The surface this binder covers lies along the N-terminal strand of a cupin domain-containing protein from Sphingobacteriaceae, and extends to a neighbouring loop and strand. The binder is an 85-residue minibinder. All structures here are computed, and each change in binding reflects how a model judges the predicted interface, with nothing measured.

Target sequence: MIEKIIKENCVLATIIKSAFKAEGIVFFTAPELPQQMGYMNRPKGYLINAHRHNHEEIVVKQSCETLIVRKGSVKVFLYDEADNFFAETTIETGDVMLLSGYGHGFEMLEDSELIEIKQGPYSGDQYNLPLNVHSTKSCHG

Starting binder: GEEVETRVIEVEGIKFYVEIVPMETKGKPMYLVKFFYFEGPFDPDDPDFDPNKAAAAVTGAVDEDEDLEEVIKEMIREFLEELRQ

Predicted starting complex, target first:
């Protein structure tokens, strides 16, 4: 399953669930996003010819990041373009999530290992904008 | 806990499974809506029915003062346009 979480015209998150399957190649992201997320499923012996992409200067106006859950379960808190809490979702082992540059927070529901891929260059945590903390709603049923 | 209302909404001859949950943001009431796209027929009353086996899902919001079903249909139409590209 592919999941999108949208507020009005803003895609806050795109999620590839671990059980997702398709033949060939599929892209899930609007072409203008500075991170493009796709899926490829090719048989043994399929050849992708050696190539490199052209070097171009681009202007990045939106800081995307991708999370890969290697192991565990993570509650994700999503914020809208006005920095208000909007929704929560859970990502688990084998899921991949793209965050489209809006506010977010995480709570580990168990011991978890994630790979994070962000827009560079690295600017350090001291430049993060704090938001109102949101913890789990699941504590209350 | 939260109460989930479920509906089957048809757009352009395609049936969608839809979950609707009341919510509030900054004291303003609204609905959190999730619709599920299946590549084939589904029956919500089938004991084997599982919305997590859908091909895609979209979560969005509808303000309480809007026409809930018409806004959901509009979100589904936008999804269908993107699917065809």
């Amino acid at each position: 399953m592919i999941e999108k979480i949208i507020k009005e015209n803003c895609v806050l998150a795109t999620i590839i669930k671990s059980a997702f399957k398709a033949e060939g190649i599929v892209f899930f992201t609007a072409p203008e996003l500075p991170q493009q997320m796709g899926y490829m499923n090719r048989p043994k012996g399929y050849l992708i010819n050696a190539h490199r992409h052209n070097h171009e200067e681009i202007v990045v106006k939106q800081s995307c990041e991708t999370l890969i859950v290697r192991k565990g379960s993570v509650k994700v808190f999503l914020y809208d373009e006005a920095d208000n809490f909007f929704a929560e979702t859970t990502i688990e082992t084998g899921d991949v999530m793209l965050l489209s540059g809006y506010g977010h927070g995480f709570e580990m529901l168990e011991d978890s290992e994630l790979i994070e891929i962000k827009q560079g260059p690295y600017s350090g945590d001291q430049y993060n904008l704090p938001l109102n903390v949101h913890s789990t709603k699941s504590c209350h049923g | 806990g939260e109460e989930v209302e479920t509906r089957v909404i048809e757009v352009e001859g395609i049936k969608f499974y839809v979950e609707i949950v009341p919510m509030e943001t900054k004291g303003k009431p609204m609905y959190l809506v999730k619709f599920f796209y299946f590549e084939g027929p589904f029956d919500p009353d089938d004991p084997d029915f599982d919305p997590n086996k859908a091909a895609a899902a979209v979560t969005g919001a509808v303000d309480e003062d809007e026409d809930l079903e018409e806004v959901i249909k509009e979100m589904i139409r936008e999804f269908l346009e993107e699917l065809r590209q």

The binder's fourth strand pairs with the target's: binder Ala55, Ala57 and Thr59 form backbone hydrogen bonds with target Ile2, Lys4 and Ile6. Binder Leu32 and Ala61 rest against target Phe86, and binder Lys26 hydrogen-bonds to target Asn84. Salt bridges join binder Lys34 to target Glu3 and binder Glu82 to target Lys4.

Every mutation is in the binder, and each mutant is built on and compared with the baseline, the best design so far.

## Mutant 1: N52V, T59W, A61I

The predicted binding call for N52V, T59W and A61I is a heavy loss. In the baseline, loop residue Asn52 only grazes target Met1, Thr59 lies against target Ile5, and Ala61 meets target Phe86. The mutant has no reliable pose, so its contacts are unknown. Two larger side chains on the pairing strand may crowd the interface, but no single mutation can be blamed. The starting design stays.

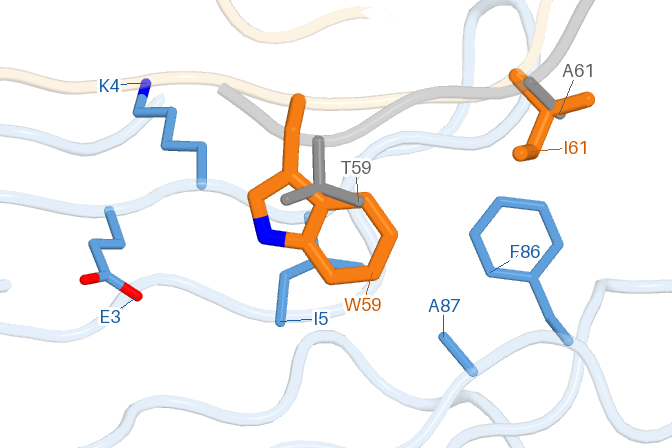
T59W and A61I near target Ile5 and Phe86, with old side chains in gray, new ones in orange and target residues in blue. Throughout, dashed lines are the polar contacts of just the one model drawn; the text follows the consensus of the predictions, so the two can differ.

## Mutant 2: G60T, A61S

The mutant with G60T and A61S is predicted to bind about as well as the baseline. On the pairing strand, Gly60 has only glancing contact with target Ile6 and Phe86, whereas Thr60 hydrogen-bonds to the Ile6 backbone. Ser61 sits against Phe86 as alanine does. However, binder Lys26 loses its hydrogen bond to target Asn84 and binder Phe36 leaves target Met1, so gains and losses may cancel. Neither mutation is kept.

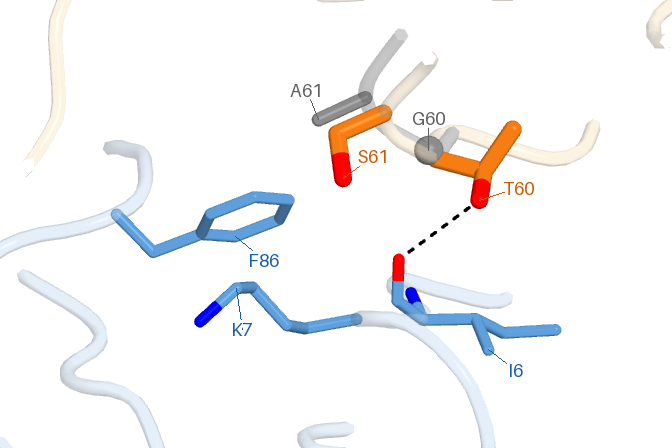
G60T and A61S beside target Ile6, Lys7 and Phe86.

## Mutant 3: T6Y, K26N, V58F

T6Y, K26N and V58F leave the binder's predicted hold on the target much looser. In the baseline, Thr6 on the first strand has no lasting target contact, Lys26 reaches from a loop to target Asn84, and Val58 leans on target Ile6. No dependable complex emerges. Asparagine may be too short to replace the lysine, or phenylalanine too bulky beside Ile6. All three are dropped.

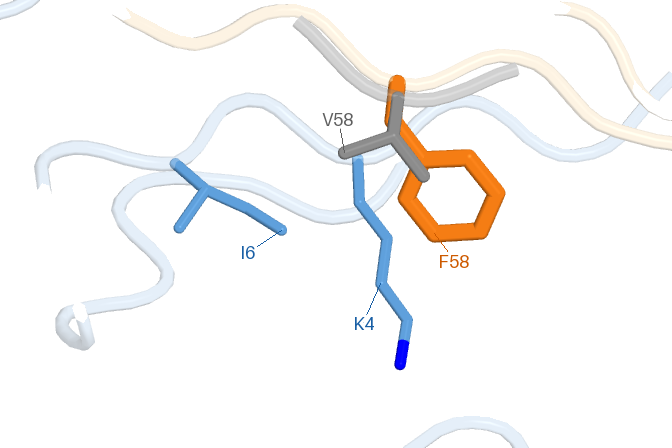
V58F next to target Lys4 and Ile6.

## Mutant 4: M30W

The predicted affinity of the M30W mutant comes out ahead of the baseline. Met30, on the third strand, makes no consistent target contact, but Trp30 settles against target Phe86. A broad aromatic ring plausibly covers this hydrophobic side chain better than a flexible methionine can. Binder Thr25, Leu32 and Ala61 also gain contact with target Asn84, Ala87 and Lys7, respectively, while binder Lys26 retains only its hydrogen bond to Asn84. M30W joins the baseline.

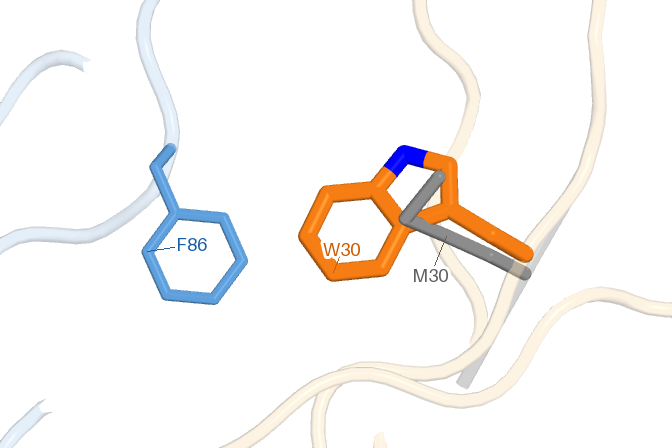
M30W beside target Phe86.

## Mutant 5: K26M, A54L, A56L

Relative to the baseline, K26M, A54L and A56L make the modelled interaction far weaker. Methionine lacks the amino group that lets Lys26 hydrogen-bond to target Asn84. Ala54 in the loop and Ala56 on the pairing strand just brush the target's N-terminus, where leucines might not fit. With no trustworthy pose, both explanations remain guesses. The baseline is unchanged.

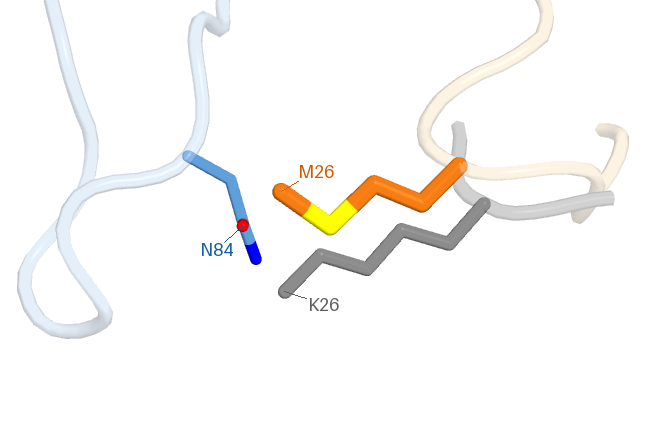
K26M near target Asn84, with the mutant laid onto the earlier design's pose.

## Mutant 6: N52Q, A54L, A57T

Carrying N52Q, A54L and A57T, the computed complex appears much less stable than the baseline. Asn52 and Ala54 are marginal neighbours of target Met1, while Ala57 pairs through its backbone with target Ile2 and Lys4. Threonine generally suits strands, but its branch could be awkward at close quarters. The model cannot place this mutant with confidence, and the set is discarded.

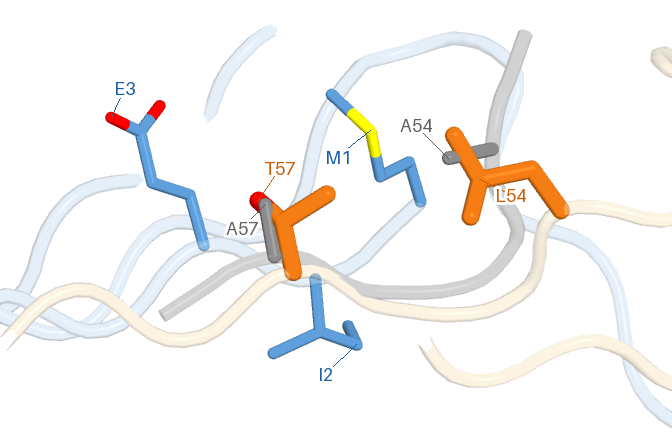
A54L and A57T near target Met1, Ile2 and Glu3.

## Mutant 7: A61K

For A61K, the predicted binding call is a large loss. Ala61 nestles against target Lys7 and Phe86, and with lysine there no convincing pose is found. Here the responsible mutation is clear. The likely reason is that a long, positive side chain suits neither the space beside Phe86 nor the charge of Lys7. Alanine stays.

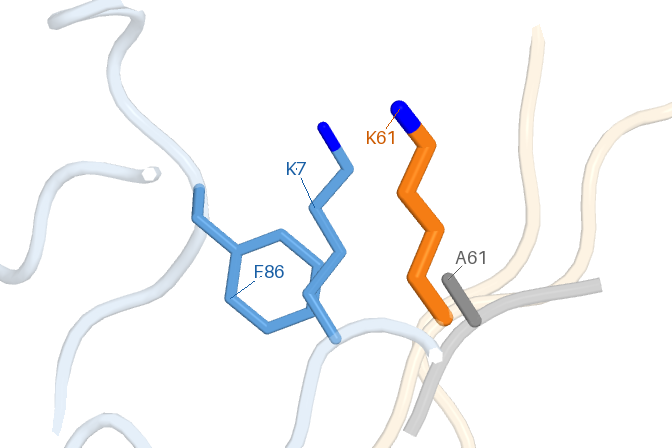
A61K beside target Lys7 and Phe86.

## Mutant 8: G1I, A54P, A57K

According to the model, the mutant with G1I, A54P and A57K should bind far less tightly than the baseline. Gly1 makes no regular target contact. Proline could constrain the loop that passes target Met1, and lysine adds bulk where Ala57 pairs with target Ile2 and Lys4. The pose is too uncertain to separate these possibilities, and none of the mutations is retained.

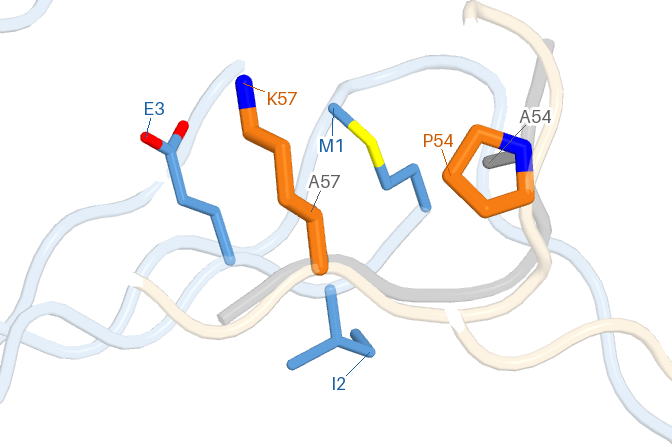
A54P and A57K near target Met1, Ile2 and Glu3.

## Mutant 9: G1S, V58W, T59M

G1S, V58W and T59M loosen the binder's predicted hold. Ser1, like glycine, has no stable target contact. Trp58 keeps valine's contact with target Ile6 and adds target Lys4, and Met59 preserves threonine's backbone bonds and its contact with target Ile5. The contacts therefore do not explain the loss. One possibility is that replacing β-branched residues, which favor an extended backbone, unsettles the strand. The baseline stands.

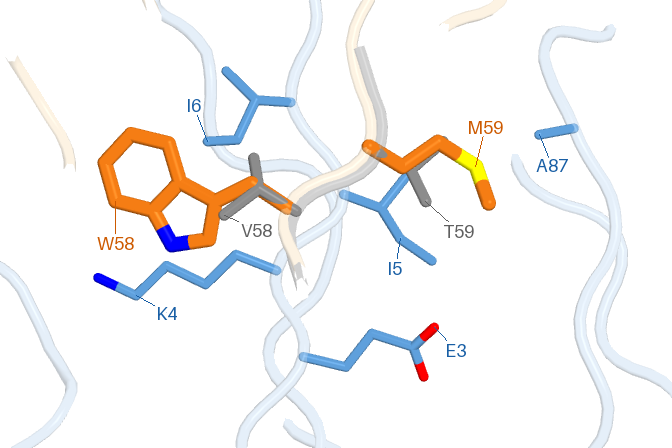
V58W and T59M alongside target Lys4, Ile5 and Ile6.

## Mutant 10: E64D

The computed affinity of the E64D mutant comes out about even with the baseline. Neither acid makes a lasting target contact from this loop position. Shortening the side chain while keeping its charge seems to matter little, and Glu64 stays.

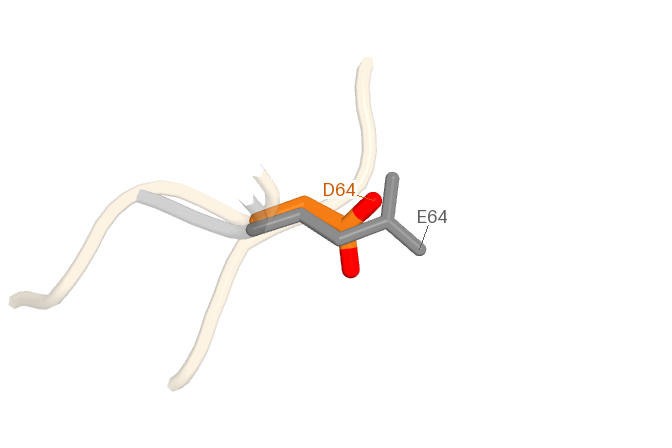
E64D, with no target residue close enough to be drawn.

## Mutant 11: L32I, N52K, A61S

Compared with the baseline, L32I, N52K and A61S weaken the predicted interaction. On the third strand, Ile32 still meets target Phe86 but loses leucine's contact with target Ala87. Ser61 also keeps Phe86 but gives up target Lys7, and binder Thr25 parts from target Asn84. Lys52 skims target Met1 as asparagine does. Thinner packing around Phe86 may account for the decline, and the set is dropped.

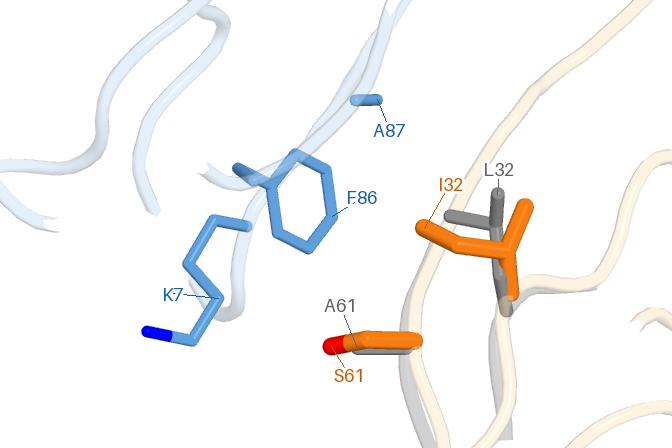
L32I and A61S near target Lys7, Phe86 and Ala87.

## Mutant 12: A54G

With A54G, the modelled complex appears about as stable as the baseline. Alanine and glycine both make only faint contact with target Met1, so the methyl group seems dispensable. The mutation is not adopted here.

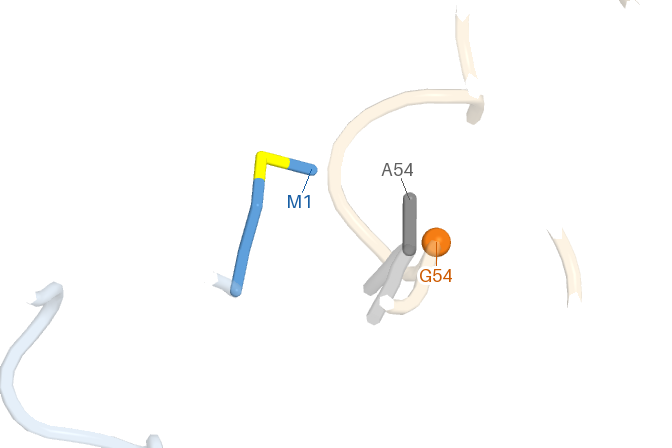
A54G near target Met1.

## Mutant 13: G60T, V71T

The predicted binding call for G60T and V71T is a gain. Thr60 again replaces glycine's glancing contacts with a hydrogen bond to the backbone of target Ile6, although binder Ala61 loses touch with target Lys7. Position 71, in the helix, has no steady contact as either valine or threonine. The added bond and threonine's preference for strands offer a plausible explanation, but G60T is never tested alone, and its pairing with A61S in mutant 2 brings no predicted gain. Both G60T and V71T enter the baseline.

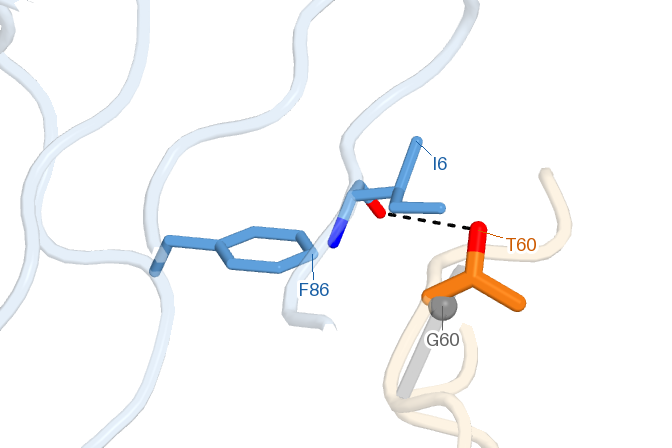
G60T beside target Ile6 and Phe86.

## Mutant 14: E2T, M23K, A61M

The mutant with E2T, M23K and A61M is expected to bind less tightly than the baseline. Thr2 loses Glu2's faint contact with target Cys139 and Gly141, and Lys23, on the second strand, loses Met23's light touch on target Phe86. Met61 keeps alanine's contact with Phe86 and also reaches target Lys7. Extra bulk at position 61, or a new charge near Phe86, may outweigh that added contact. None is carried forward.

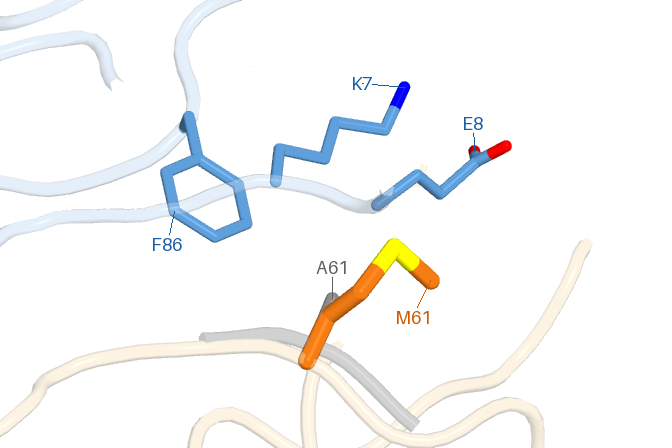
A61M near target Lys7, Glu8 and Phe86.

## Mutant 15: A54G, A61S, M75Q

A54G, A61S and M75Q leave the binder's predicted hold tighter. Gly54 still grazes target Met1, Ser61 takes over alanine's contact with target Phe86, and helix position 75 has no regular target contact before or after. The visible gain is indirect, as binder Phe36 returns to Met1. A54G alone is neutral on an earlier baseline, and A61S appears in mutants with differing outcomes, so the credit belongs to the combination. All three are carried forward.

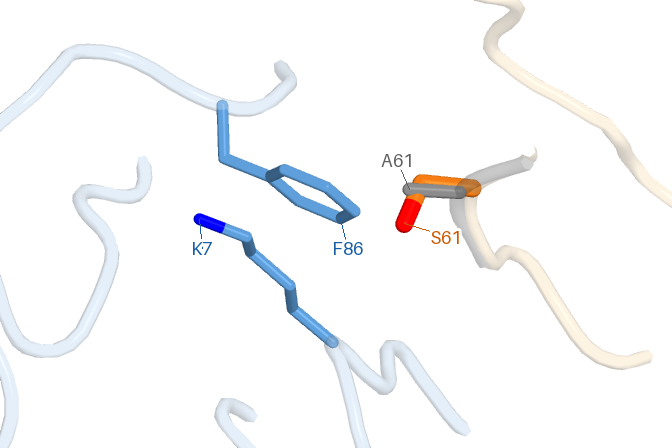
A61S beside target Lys7 and Phe86.

## Mutant 16: A56P

The predicted affinity of the A56P mutant falls far behind the baseline. Pro56, like alanine, only brushes target Met1 and Ile2, but binder Ala55 loses its backbone hydrogen bond with Ile2 and binder Phe36 comes off Met1. Proline has no amide hydrogen and restricts the backbone, so it probably distorts this end of the pairing strand. Ala56 stays.

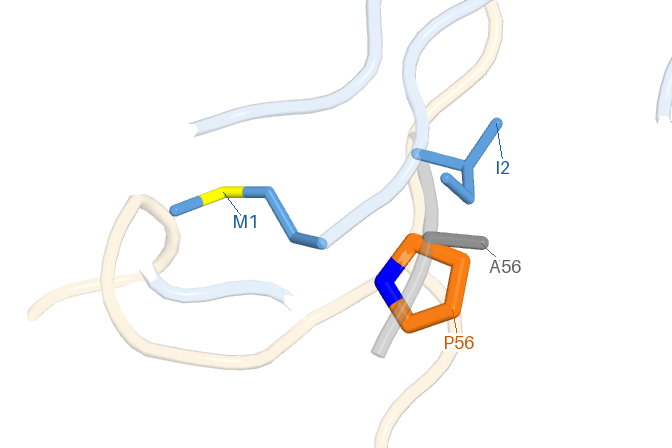
A56P next to target Met1 and Ile2.

## Mutant 17: T59Q

Relative to the baseline, T59Q makes the computed interaction much weaker. Gln59 keeps the backbone bonds to target Lys4 and Ile6 and the contact with target Ile5. Binder Ala56 and Ala57 gain packing against target Ile2 and Met1, and binder Glu82 regains its salt bridge with Lys4. However, binder Thr25 and Lys26 both let go of target Asn84, and binder Leu32 leaves target Phe86. The binder seems to shift away from that patch, perhaps because glutamine fits less snugly than compact threonine. Thr59 stays.

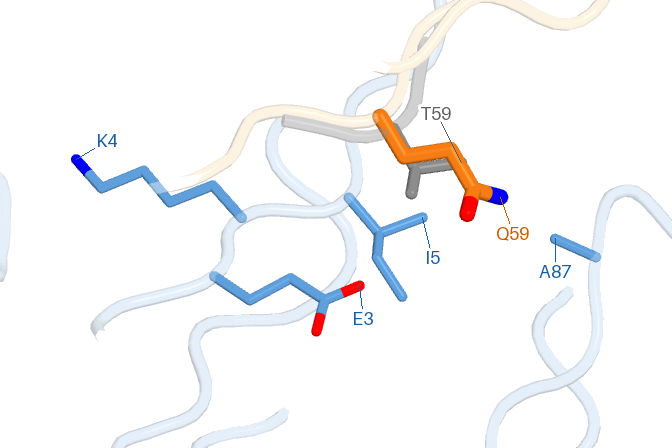
T59Q alongside target Glu3, Lys4, Ile5 and Ala87.

## What this target wants

The best design is mutant 15, which carries M30W, A54G, G60T, A61S, V71T and M75Q. Its interface is modelled with confidence, and it is predicted to bind far better than the starting design.

Final binder: GEEVETRVIEVEGIKFYVEIVPMETKGKPWYLVKFFYFEGPFDPDDPDFDPNKGAAAVTTSVDEDEDLEETIKEQIREFLEELRQ

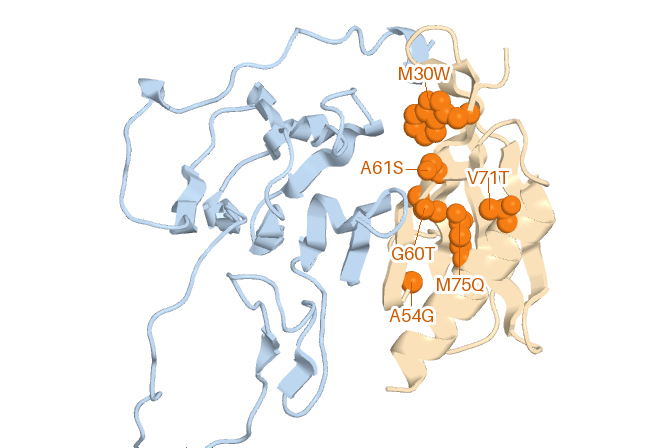
The final complex, with the target in pale blue, the binder in pale orange and side chains that differ from the start as orange spheres.

The predictions favor an undistorted binder strand from Ala55 to Ser61, paired with target Ile2, Lys4 and Ile6. Compact side chains suit it: alanine at 55 to 57, valine at 58 against target Ile6, and threonine at 59 against target Ile5. Threonine at 60 can add a bond to the Ile6 backbone.

They also favor enclosing target Phe86 with binder Trp30, Leu32 and a small residue, alanine or serine, at 61. Trp30 is the only improvement isolated as a single mutation. Around this core, binder Thr25 and Lys26 hold target Asn84, binder Lys34 pairs with target Glu3, and binder Phe36 covers target Met1. Binder Asp63 lies near target Glu8, a possible repulsion that remains untested.

The clearest things to avoid are proline at 56, glutamine at 59 and lysine at 61, each a large predicted loss alone. Bulkier residues at 57 and 58 and replacements for Lys26 are also suspect, though they are seen only in combinations. Overall, the predictions favor compact residues along the paired strand and aromatic bulk on the neighbouring strand, where it can reach target Phe86.